Client: The target is the gamma-butyrobetaine hydroxylase-like domain-containing protein from Acinetobacter.

Target sequence: MQNEPNSIEFDPHSQMIQFIWSDDDLTLAFQPHQLRLHCPCAFCRAQRVRQPFFVVQEDITVKAINSQRYGVQICFSDGHDKGIFPWSYLKEIA

Starting minibinder: MKRLLEIIEILKIKYPNAHFDVYQDKDGEWYIDVYKEDGSHVGIELSLYLNYTDDEIEIYLFN

Co-folded model of the target and the binder:
């Protein structure tokens, strides 16, 4: 089982999303476009193969953040909601 | 459609405790995301494998 963070914080002014593992003194911070670019879902993986020049809008925002046991679902302002980021994957892309 | 369901069943036998998310894009292509019990993840475009034999599916999915 991957360790779920103790808290997930979102600042609407900076659009920063923070994942906090307080027991491990670890905080990972992401802008929405970083997460959108690295979306691990099957569609996005296939799209990167077909369209290697995929462009993520810098001003993309987050509409929803839904924790699951195996990771976090992030729903983006472009309508993309298939992205569930495993907890270990967040550490990998940080 | 029938082959799509057969492939999903093969994956469920391989990963009996995983969470599966199956969906279609706007062009009609099928995808599956498998979130395994150990925290790992595999994402597959199922439409690419509809003509694969069961042996080919098992080689791809078990390797």
């Amino acid at each position: 089982m991957q360790n779920e963070p103790n808290s997930i914080e979102f600042d609407p002014h900076s659009q920063m999303i923070q994942f906090i593992w307080s027991d491990d003194d670890l905080t990972l911070a992401f802008q929405p476009h970083q997460l959108r670019l690295h979306c691990p879902c099957a569609f996005c993986r296939a799209q990167r193969v077909r369209q290697p020049f995929f462009v993520v809008q810098e001003d993309i925002t987050v509409k929803a953040i839904n924790s699951q046991r195996y990771g976090v679902q992030i729903c983006f302002s472009d309508g993309h909601d298939k992205g569930i980021f495993p907890w270990s994957y967040l550490k990998e892309i940080a | 459609m029938k082959r799509l369901l057969e492939i999903i069943e093969i994956l469920k036998i391989k990963y009996p405790n995983a969470h599966f998310d199956v969906y279609q894009d706007k062009d009609g292509e099928w995808y599956i995301d498998v979130y395994k019990e150990d925290g790992s993840h595999v994402g597959i475009e199922l439409s690419l494998y509809l003509n694969y034999t069961d042996d080919e599916i098992e080689i791809y999915l078990f390797n």

Consultant: All structures and mutation effects here are computed predictions, not measurements.

Client: The first step mutates the binder at two positions. Is binding lost with I32L and I44V?

Consultant: No, predicted binding improves, and this variant becomes the reference. Both strand positions only graze the target's Ala42, before and after, while binder Tyr35 gains contact with target Pro86. These conservative hydrophobic swaps may adjust how the sheet sits, though neither can be credited alone.

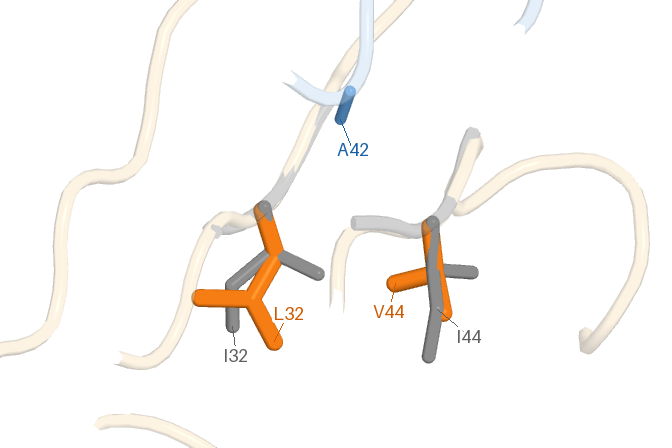
I32L and I44V beside target Ala42, with old side chains in gray, new ones in orange and target residues in blue. Throughout, dashed lines are the polar contacts of just the one model drawn; a bond that most other predictions lack is treated as absent in the text.

Client: Does Y31I with H41N sacrifice binding strength?

Consultant: Yes, predicted strength falls sharply. In the reference, binder Tyr31 rests against the target's Ala42 and Phe43, and binder His41 against its Pro40. With both rings replaced, no reliable binding arrangement emerges, perhaps because the smaller side chains cannot cover those nonpolar surfaces.

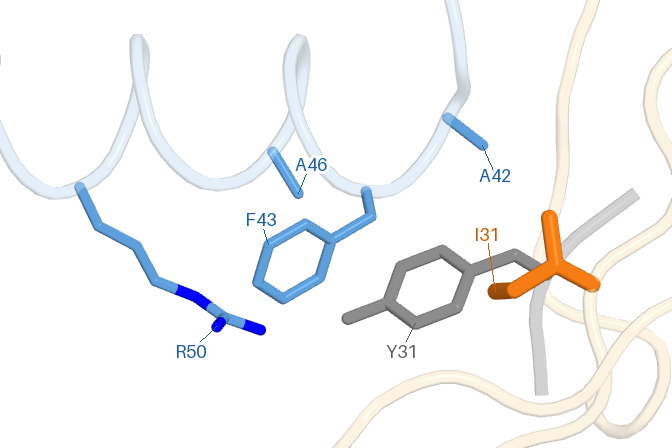
Y31I with target Ala42, Phe43, Ala46 and Arg50.

Client: Should Y23W with G43M be avoided?

Consultant: Yes, modelled binding drops steeply, and the binder's placement becomes uncertain. Its Tyr23 normally hydrogen-bonds to the backbone of target Ala42 and Phe43 and leans on Phe43 and Lys82. Tryptophan is larger and lacks the hydroxyl, while methionine adds bulk where binder Gly43 skims target Ala42. Either could spoil the fit.

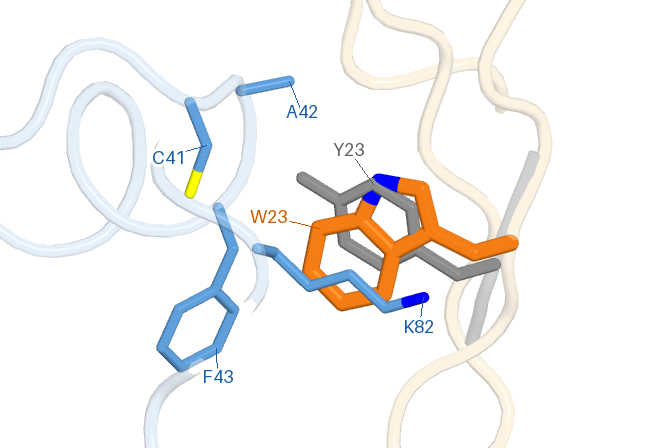
Y23W with target Cys41, Ala42, Phe43 and Lys82.

Client: Would you keep the D33I and Y35V variant or drop it?

Consultant: Drop it; predicted binding suffers badly, with no convincing complex. Binder Asp33 lies against target Cys41 and Ala42 and hydrogen-bonds to the Ala42 backbone, which an isoleucine side chain cannot do. Binder Tyr35 spans target Tyr70, Ile84 and Pro86, probably too wide a patch for valine.

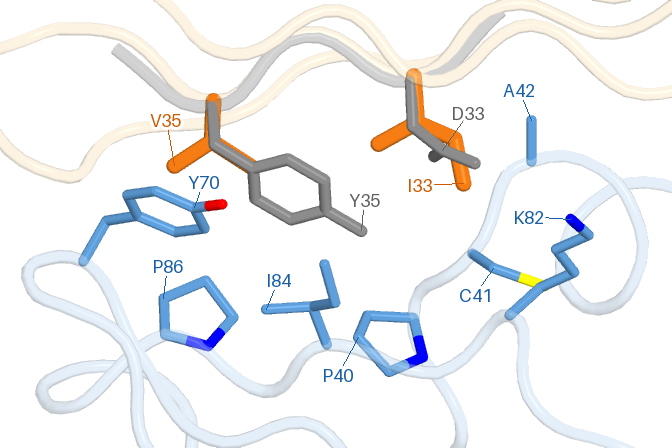
D33I and Y35V overlaid on the reference pose, near target Cys41, Ala42, Tyr70, Ile84 and Pro86.

Client: Is E37Q with D38E expected to enhance affinity or reduce it?

Consultant: It is expected to reduce it greatly, and the variant has no dependable placement. The contacts don't explain this: in that binder loop, Glu37 only brushes target Arg69, and Asp38 has no lasting contact with the target.

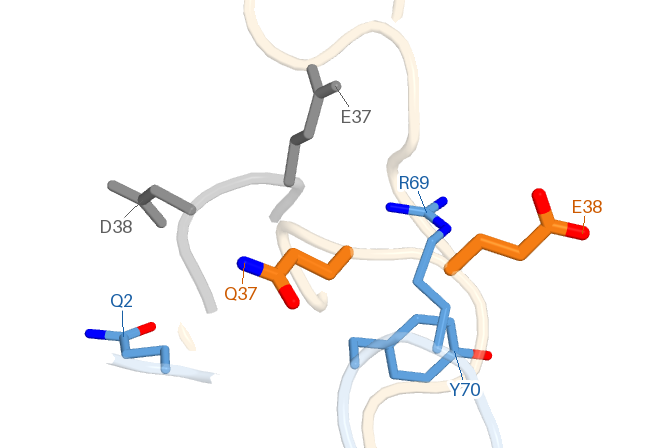
E37Q and D38E overlaid on the reference pose, with target Gln2, Arg69 and Tyr70.

Client: Do N17E and Y35V make this a better binder?

Consultant: No, a much worse one in the prediction, with no settled orientation. Binder Asn17 makes a backbone hydrogen bond with target Arg69, which need not depend on its side chain. Removing the binder's Tyr35 ring from target Tyr70, Ile84 and Pro86 seems the likelier cause, although this step doesn't isolate it.

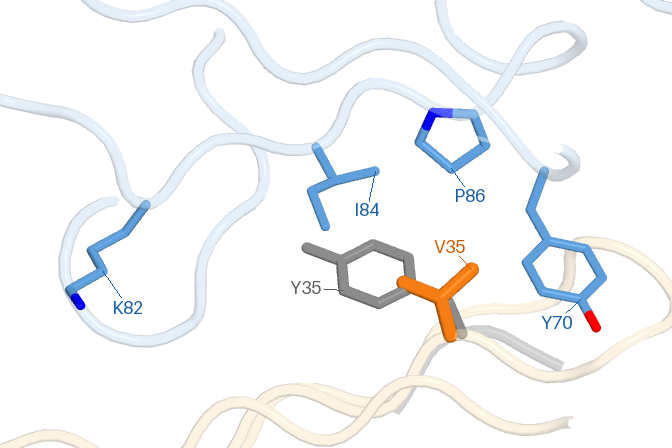
Y35V with target Tyr70, Lys82, Ile84 and Pro86.

Client: Is binding lost with Y31F and V44K?

Consultant: Yes, computed binding declines. Binder Phe31 still covers target Ala42 and Phe43, and binder Lys44 stays at the fringe of Ala42, as valine does. Elsewhere, the hydrogen bond from binder His19 to target Tyr70 disappears. Lysine may suit the strand less well than valine, but the missing hydroxyl could also matter.

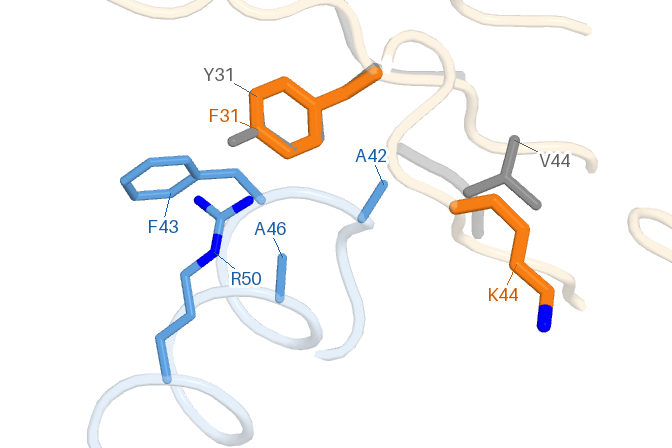
Y31F and V44K with target Ala42, Phe43, Ala46 and Arg50.

Client: Does Y31W with D33E sacrifice binding strength?

Consultant: Yes, a great deal of predicted strength. Both positions keep their contacts, binder Trp31 also reaches target Ala46, and binder Asp21 gains a salt bridge with target Lys82. However, binder Tyr23 loses its hydrogen bonds to the backbone of target Ala42 and Phe43. The larger side chains may displace it, and the added contacts apparently don't compensate.

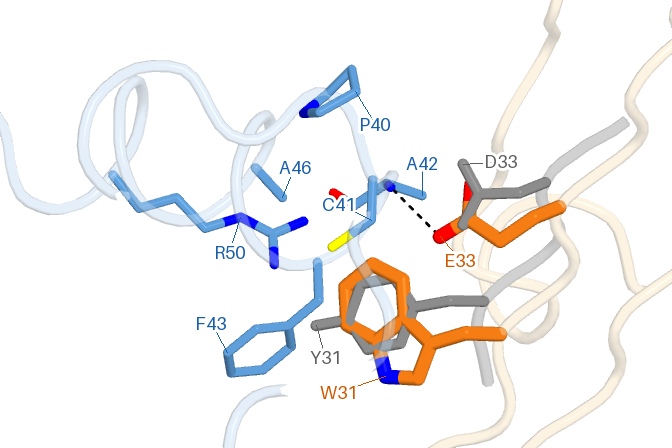
Y31W and D33E with target Cys41, Ala42, Phe43 and Ala46.

Client: Should D25L with D38E be avoided?

Consultant: Yes, expected binding drops heavily, leaving no trustworthy arrangement. Binder Asp25 sits against target Phe43, where leucine would seem chemically reasonable, and binder Asp38 has no regular partner, so the contacts offer little explanation. D38E also appears in an earlier poor variant, which makes it a suspect.

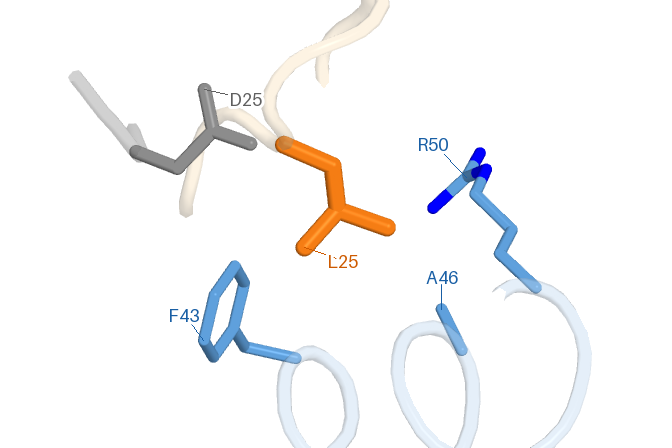
D25L overlaid on the reference pose, with target Phe43, Ala46 and Arg50.

Client: Would you keep or drop the variant with Y35I and D38V?

Consultant: Drop it; modelled binding is far weaker and the docking unclear. Isoleucine preserves the hydrophobic character of binder Tyr35, but lacks the flat ring that meets target Tyr70, Ile84 and Pro86. Shape may therefore matter here, though valine could also disturb the binder's loop at position 38.

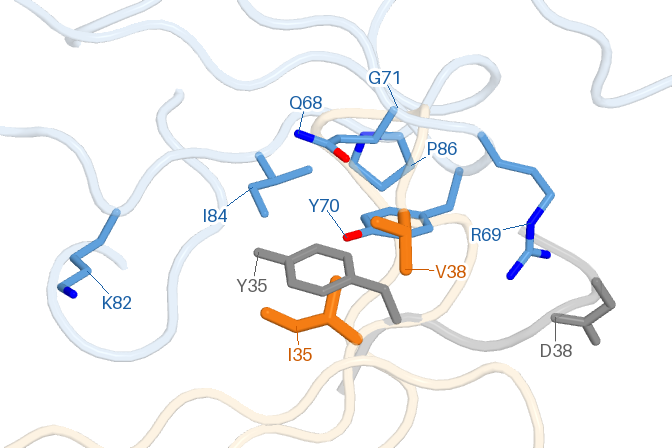
Y35I and D38V overlaid on the reference pose, near target Arg69, Tyr70, Ile84 and Pro86.

Client: Is Y31W with G39N expected to be affinity-enhancing or affinity-reducing?

Consultant: Expected to be strongly reducing. Binder Trp31 again adds target Ala46 to Ala42 and Phe43. Binder Gly39 only skirts target Gln2, Pro86 and Ser88, whereas asparagine rests on Gln2 and hydrogen-bonds to its backbone. These gains don't account for the decline, and show that more contact need not mean a better prediction.

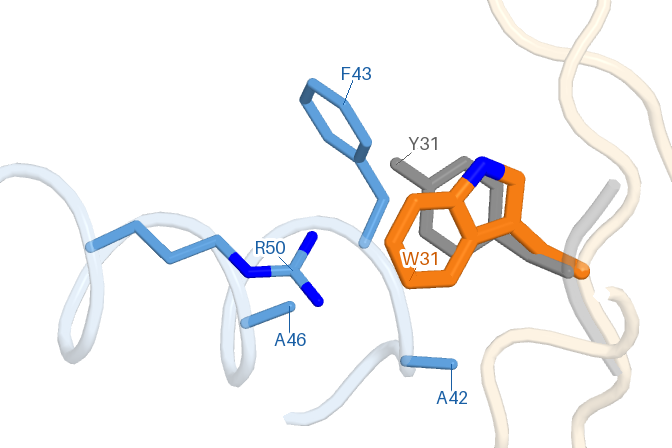
Y31W with target Ala42, Phe43, Ala46 and Arg50.

Client: Do D21N and Y35I give a better binder?

Consultant: No, one predicted to be far worse, with no well-defined complex. Binder Asp21 is only marginally in touch with target Lys82, though neutralizing it could weaken their attraction. The binder also gives up its Tyr35 ring against target Tyr70, Ile84 and Pro86, a recurring feature of poor variants.

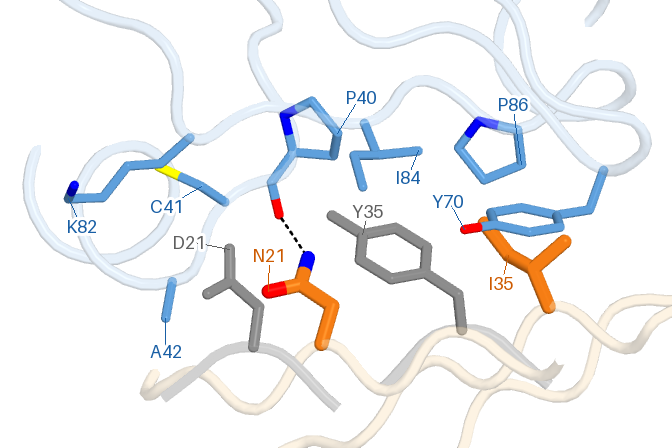
Y35I and D21N with target Tyr70, Lys82, Ile84 and Pro86.

Client: Is binding lost with Y31R and E45V?

Consultant: Yes, predicted binding declines severely, and the binder cannot be placed reliably. Valine cannot form the salt bridge that binder Glu45 makes with target Arg50, and arginine replaces the ring lying on target Ala42 and Phe43. Both mutations make the binder more positive near Arg50, which is plausibly unfavorable.

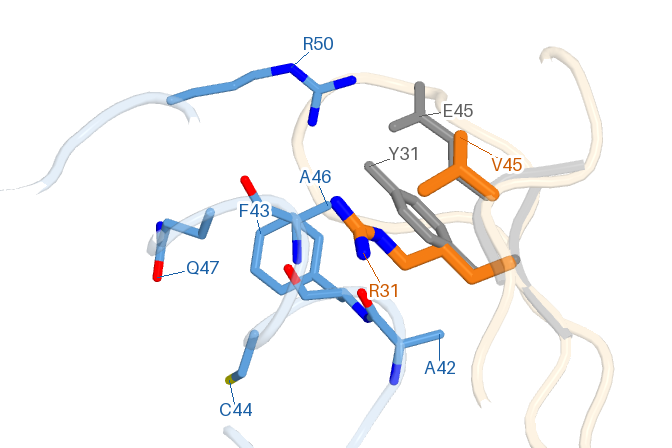
Y31R and E45V overlaid on the reference pose, with target Ala42, Phe43, Ala46 and Arg50.

Client: Does Y31F with D33L sacrifice binding strength?

Consultant: Yes, the computed loss is large, and no clear binding mode remains. We have seen binder Phe31 maintain contact with target Ala42 and Phe43, so suspicion falls more on D33L. Leucine resembles aspartate in shape, but its side chain cannot hydrogen-bond to the target's Ala42 backbone.

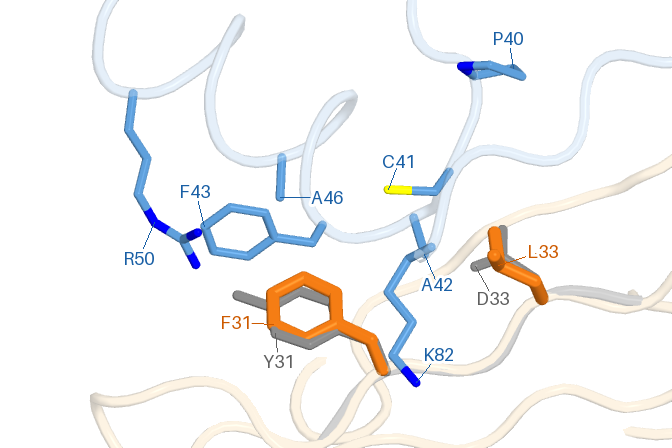
Y31F and D33L overlaid on the reference pose, with target Cys41, Ala42 and Phe43.

Client: Should V44I with I57L be avoided?

Consultant: No, the pair boosts predicted binding and becomes the reference, with I32L carried along. Binder position 44 returns to isoleucine and still only grazes target Ala42. Position 57, in the binder's second helix, has no persistent target contact with either side chain. The contacts don't explain the gain; better packing within the binder is one possibility.

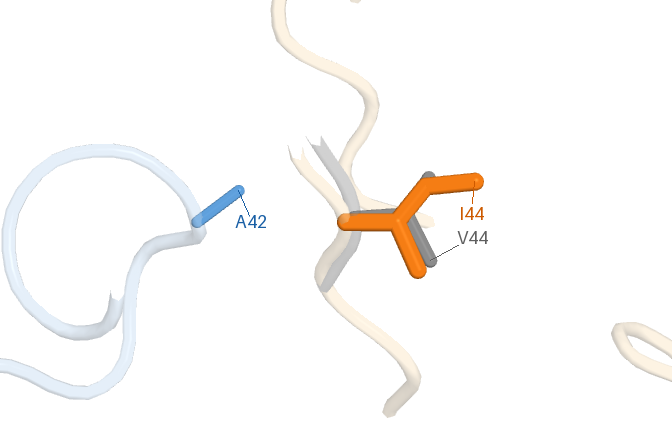
V44I beside target Ala42.

Client: Would you keep the L4I and L32V variant or drop it?

Consultant: Drop it; modelled binding suffers relative to the new reference. Position 4, in the binder's first helix, has no stable target contact either way, and binder Val32 brushes target Ala42 as lightly as leucine does. The effect is presumably indirect, perhaps through the packing that supports the sheet.

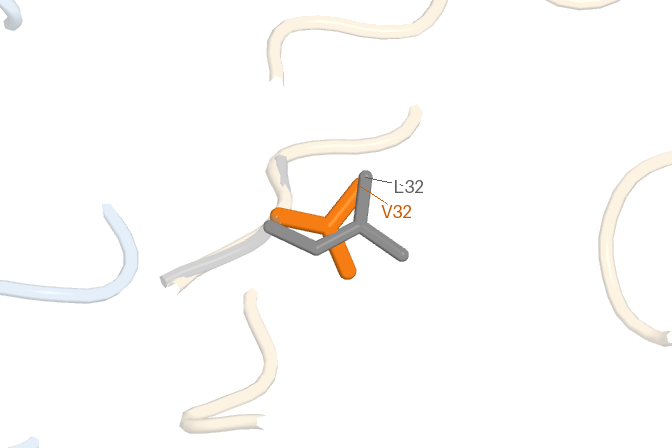
L32V, with no target residue close enough to be drawn.

Client: Is Y23R with H41R expected to enhance or reduce affinity?

Consultant: Expect a large reduction, with the binder's position left in doubt. Its Tyr23 ordinarily bonds to the backbone of target Ala42 and Phe43, and its His41 rests on target Pro40. Flexible arginines probably replace those rings poorly, and one brings positive charge near target Lys82.

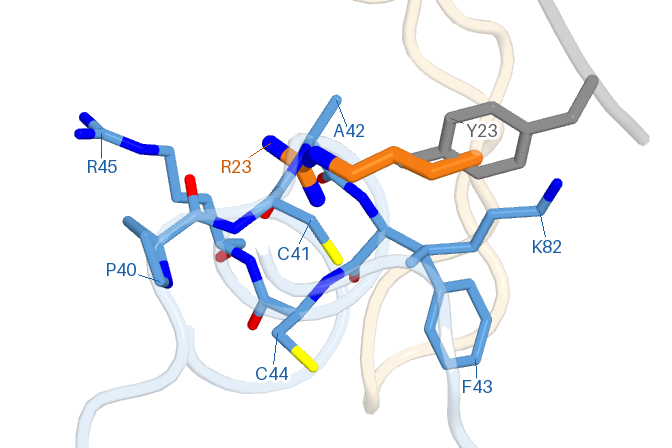
Y23R overlaid on the reference pose, with target Ala42, Phe43, Arg45 and Lys82.

Client: Do D33R and E37R make this a better binder?

Consultant: No, a far worse one by prediction, without a credible complex. Both mutations reverse a charge. A long arginine is unlikely to fit where binder Asp33 meets target Cys41 and Ala42, and replacing binder Glu37 may introduce repulsion from target Arg69.

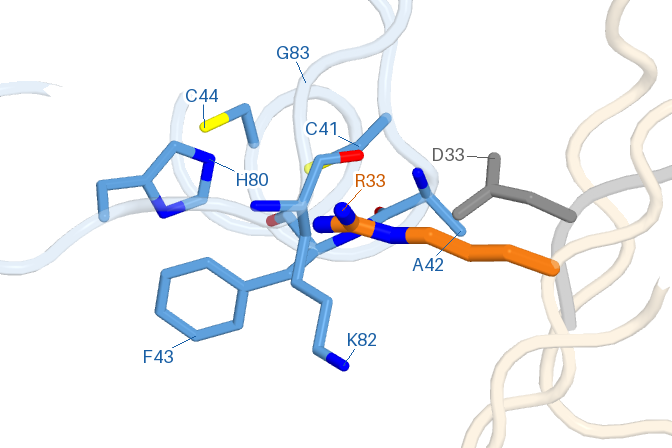
D33R overlaid on the reference pose, with target Cys41, Ala42, Phe43 and Lys82.

Client: Is binding lost with L32P and Y35F?

Consultant: Yes, predicted binding falls a long way, and the arrangement is unresolved. Binder Leu32 hardly meets target Ala42, but proline lacks the backbone NH used in strand pairing and may disrupt the sheet. Phenylalanine retains the ring that binder Tyr35 sets against target Tyr70 and Ile84. With proline alongside it, we cannot tell whether the hydroxyl matters.

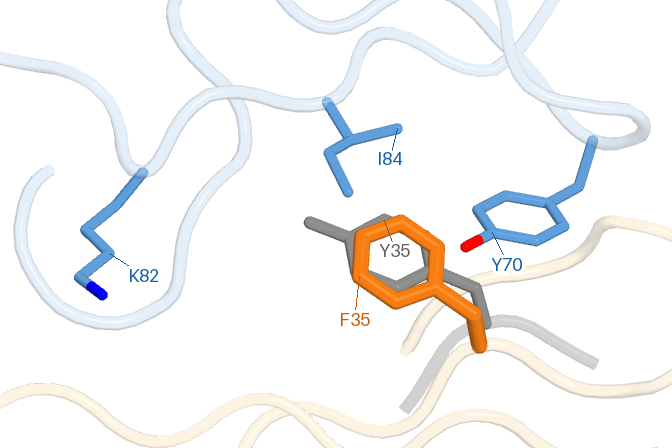
Y35F overlaid on the reference pose, with target Tyr70, Lys82 and Ile84.

Client: Which design comes out best overall?

Consultant: The reference from the V44I and I57L step: MKRLLEIIEILKIKYPNAHFDVYQDKDGEWYLDVYKEDGSHVGIELSLYLNYTDDELEIYLFN

It differs from the start only by I32L and I57L, since position 44 reverts. Its predicted binding is far better than the starting design's, and its interface is modelled with confidence.

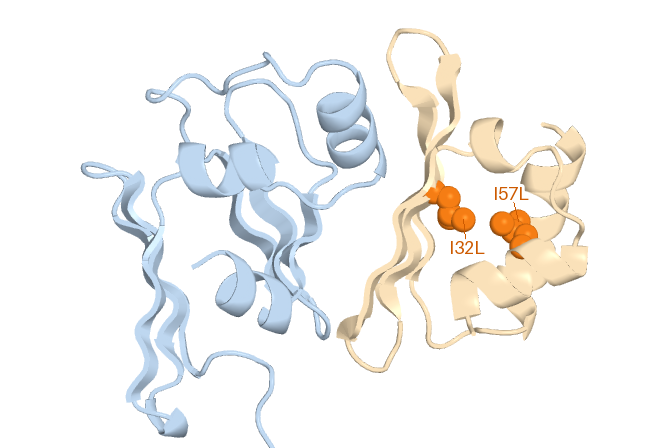
The whole final complex, with the target in pale blue, the binder in pale orange and the I32L and I57L side chains as orange spheres.

Client: So what does this target want from a binder?

Consultant: The predictions favor a sheet that presents rings and precisely placed polar groups to the target's Pro40 to Phe43 stretch. On the binder, that means tyrosine at 23 and a short aspartate at 33 to hydrogen-bond with the target backbone. Around them, binder Tyr31 covers target Ala42 and Phe43, binder Asp25 meets Phe43, and binder His41 meets target Pro40. Binder Tyr35 and His19 engage target Tyr70, with Tyr35 also reaching target Ile84, while the acidic binder Glu45 pairs with target Arg50.

They disfavor variants that trade those rings for branched aliphatic side chains or arginine, enlarge them to tryptophan, replace Asp33, alter the binder's acidic loop at 37 and 38, or put proline in a strand. Because the mutations come in pairs, each single-position preference is an inference. The predicted gains come from preserving the contact residues and making small hydrophobic changes away from them, with leucine at binder positions 32 and 57 and isoleucine at 44 the best combination tried.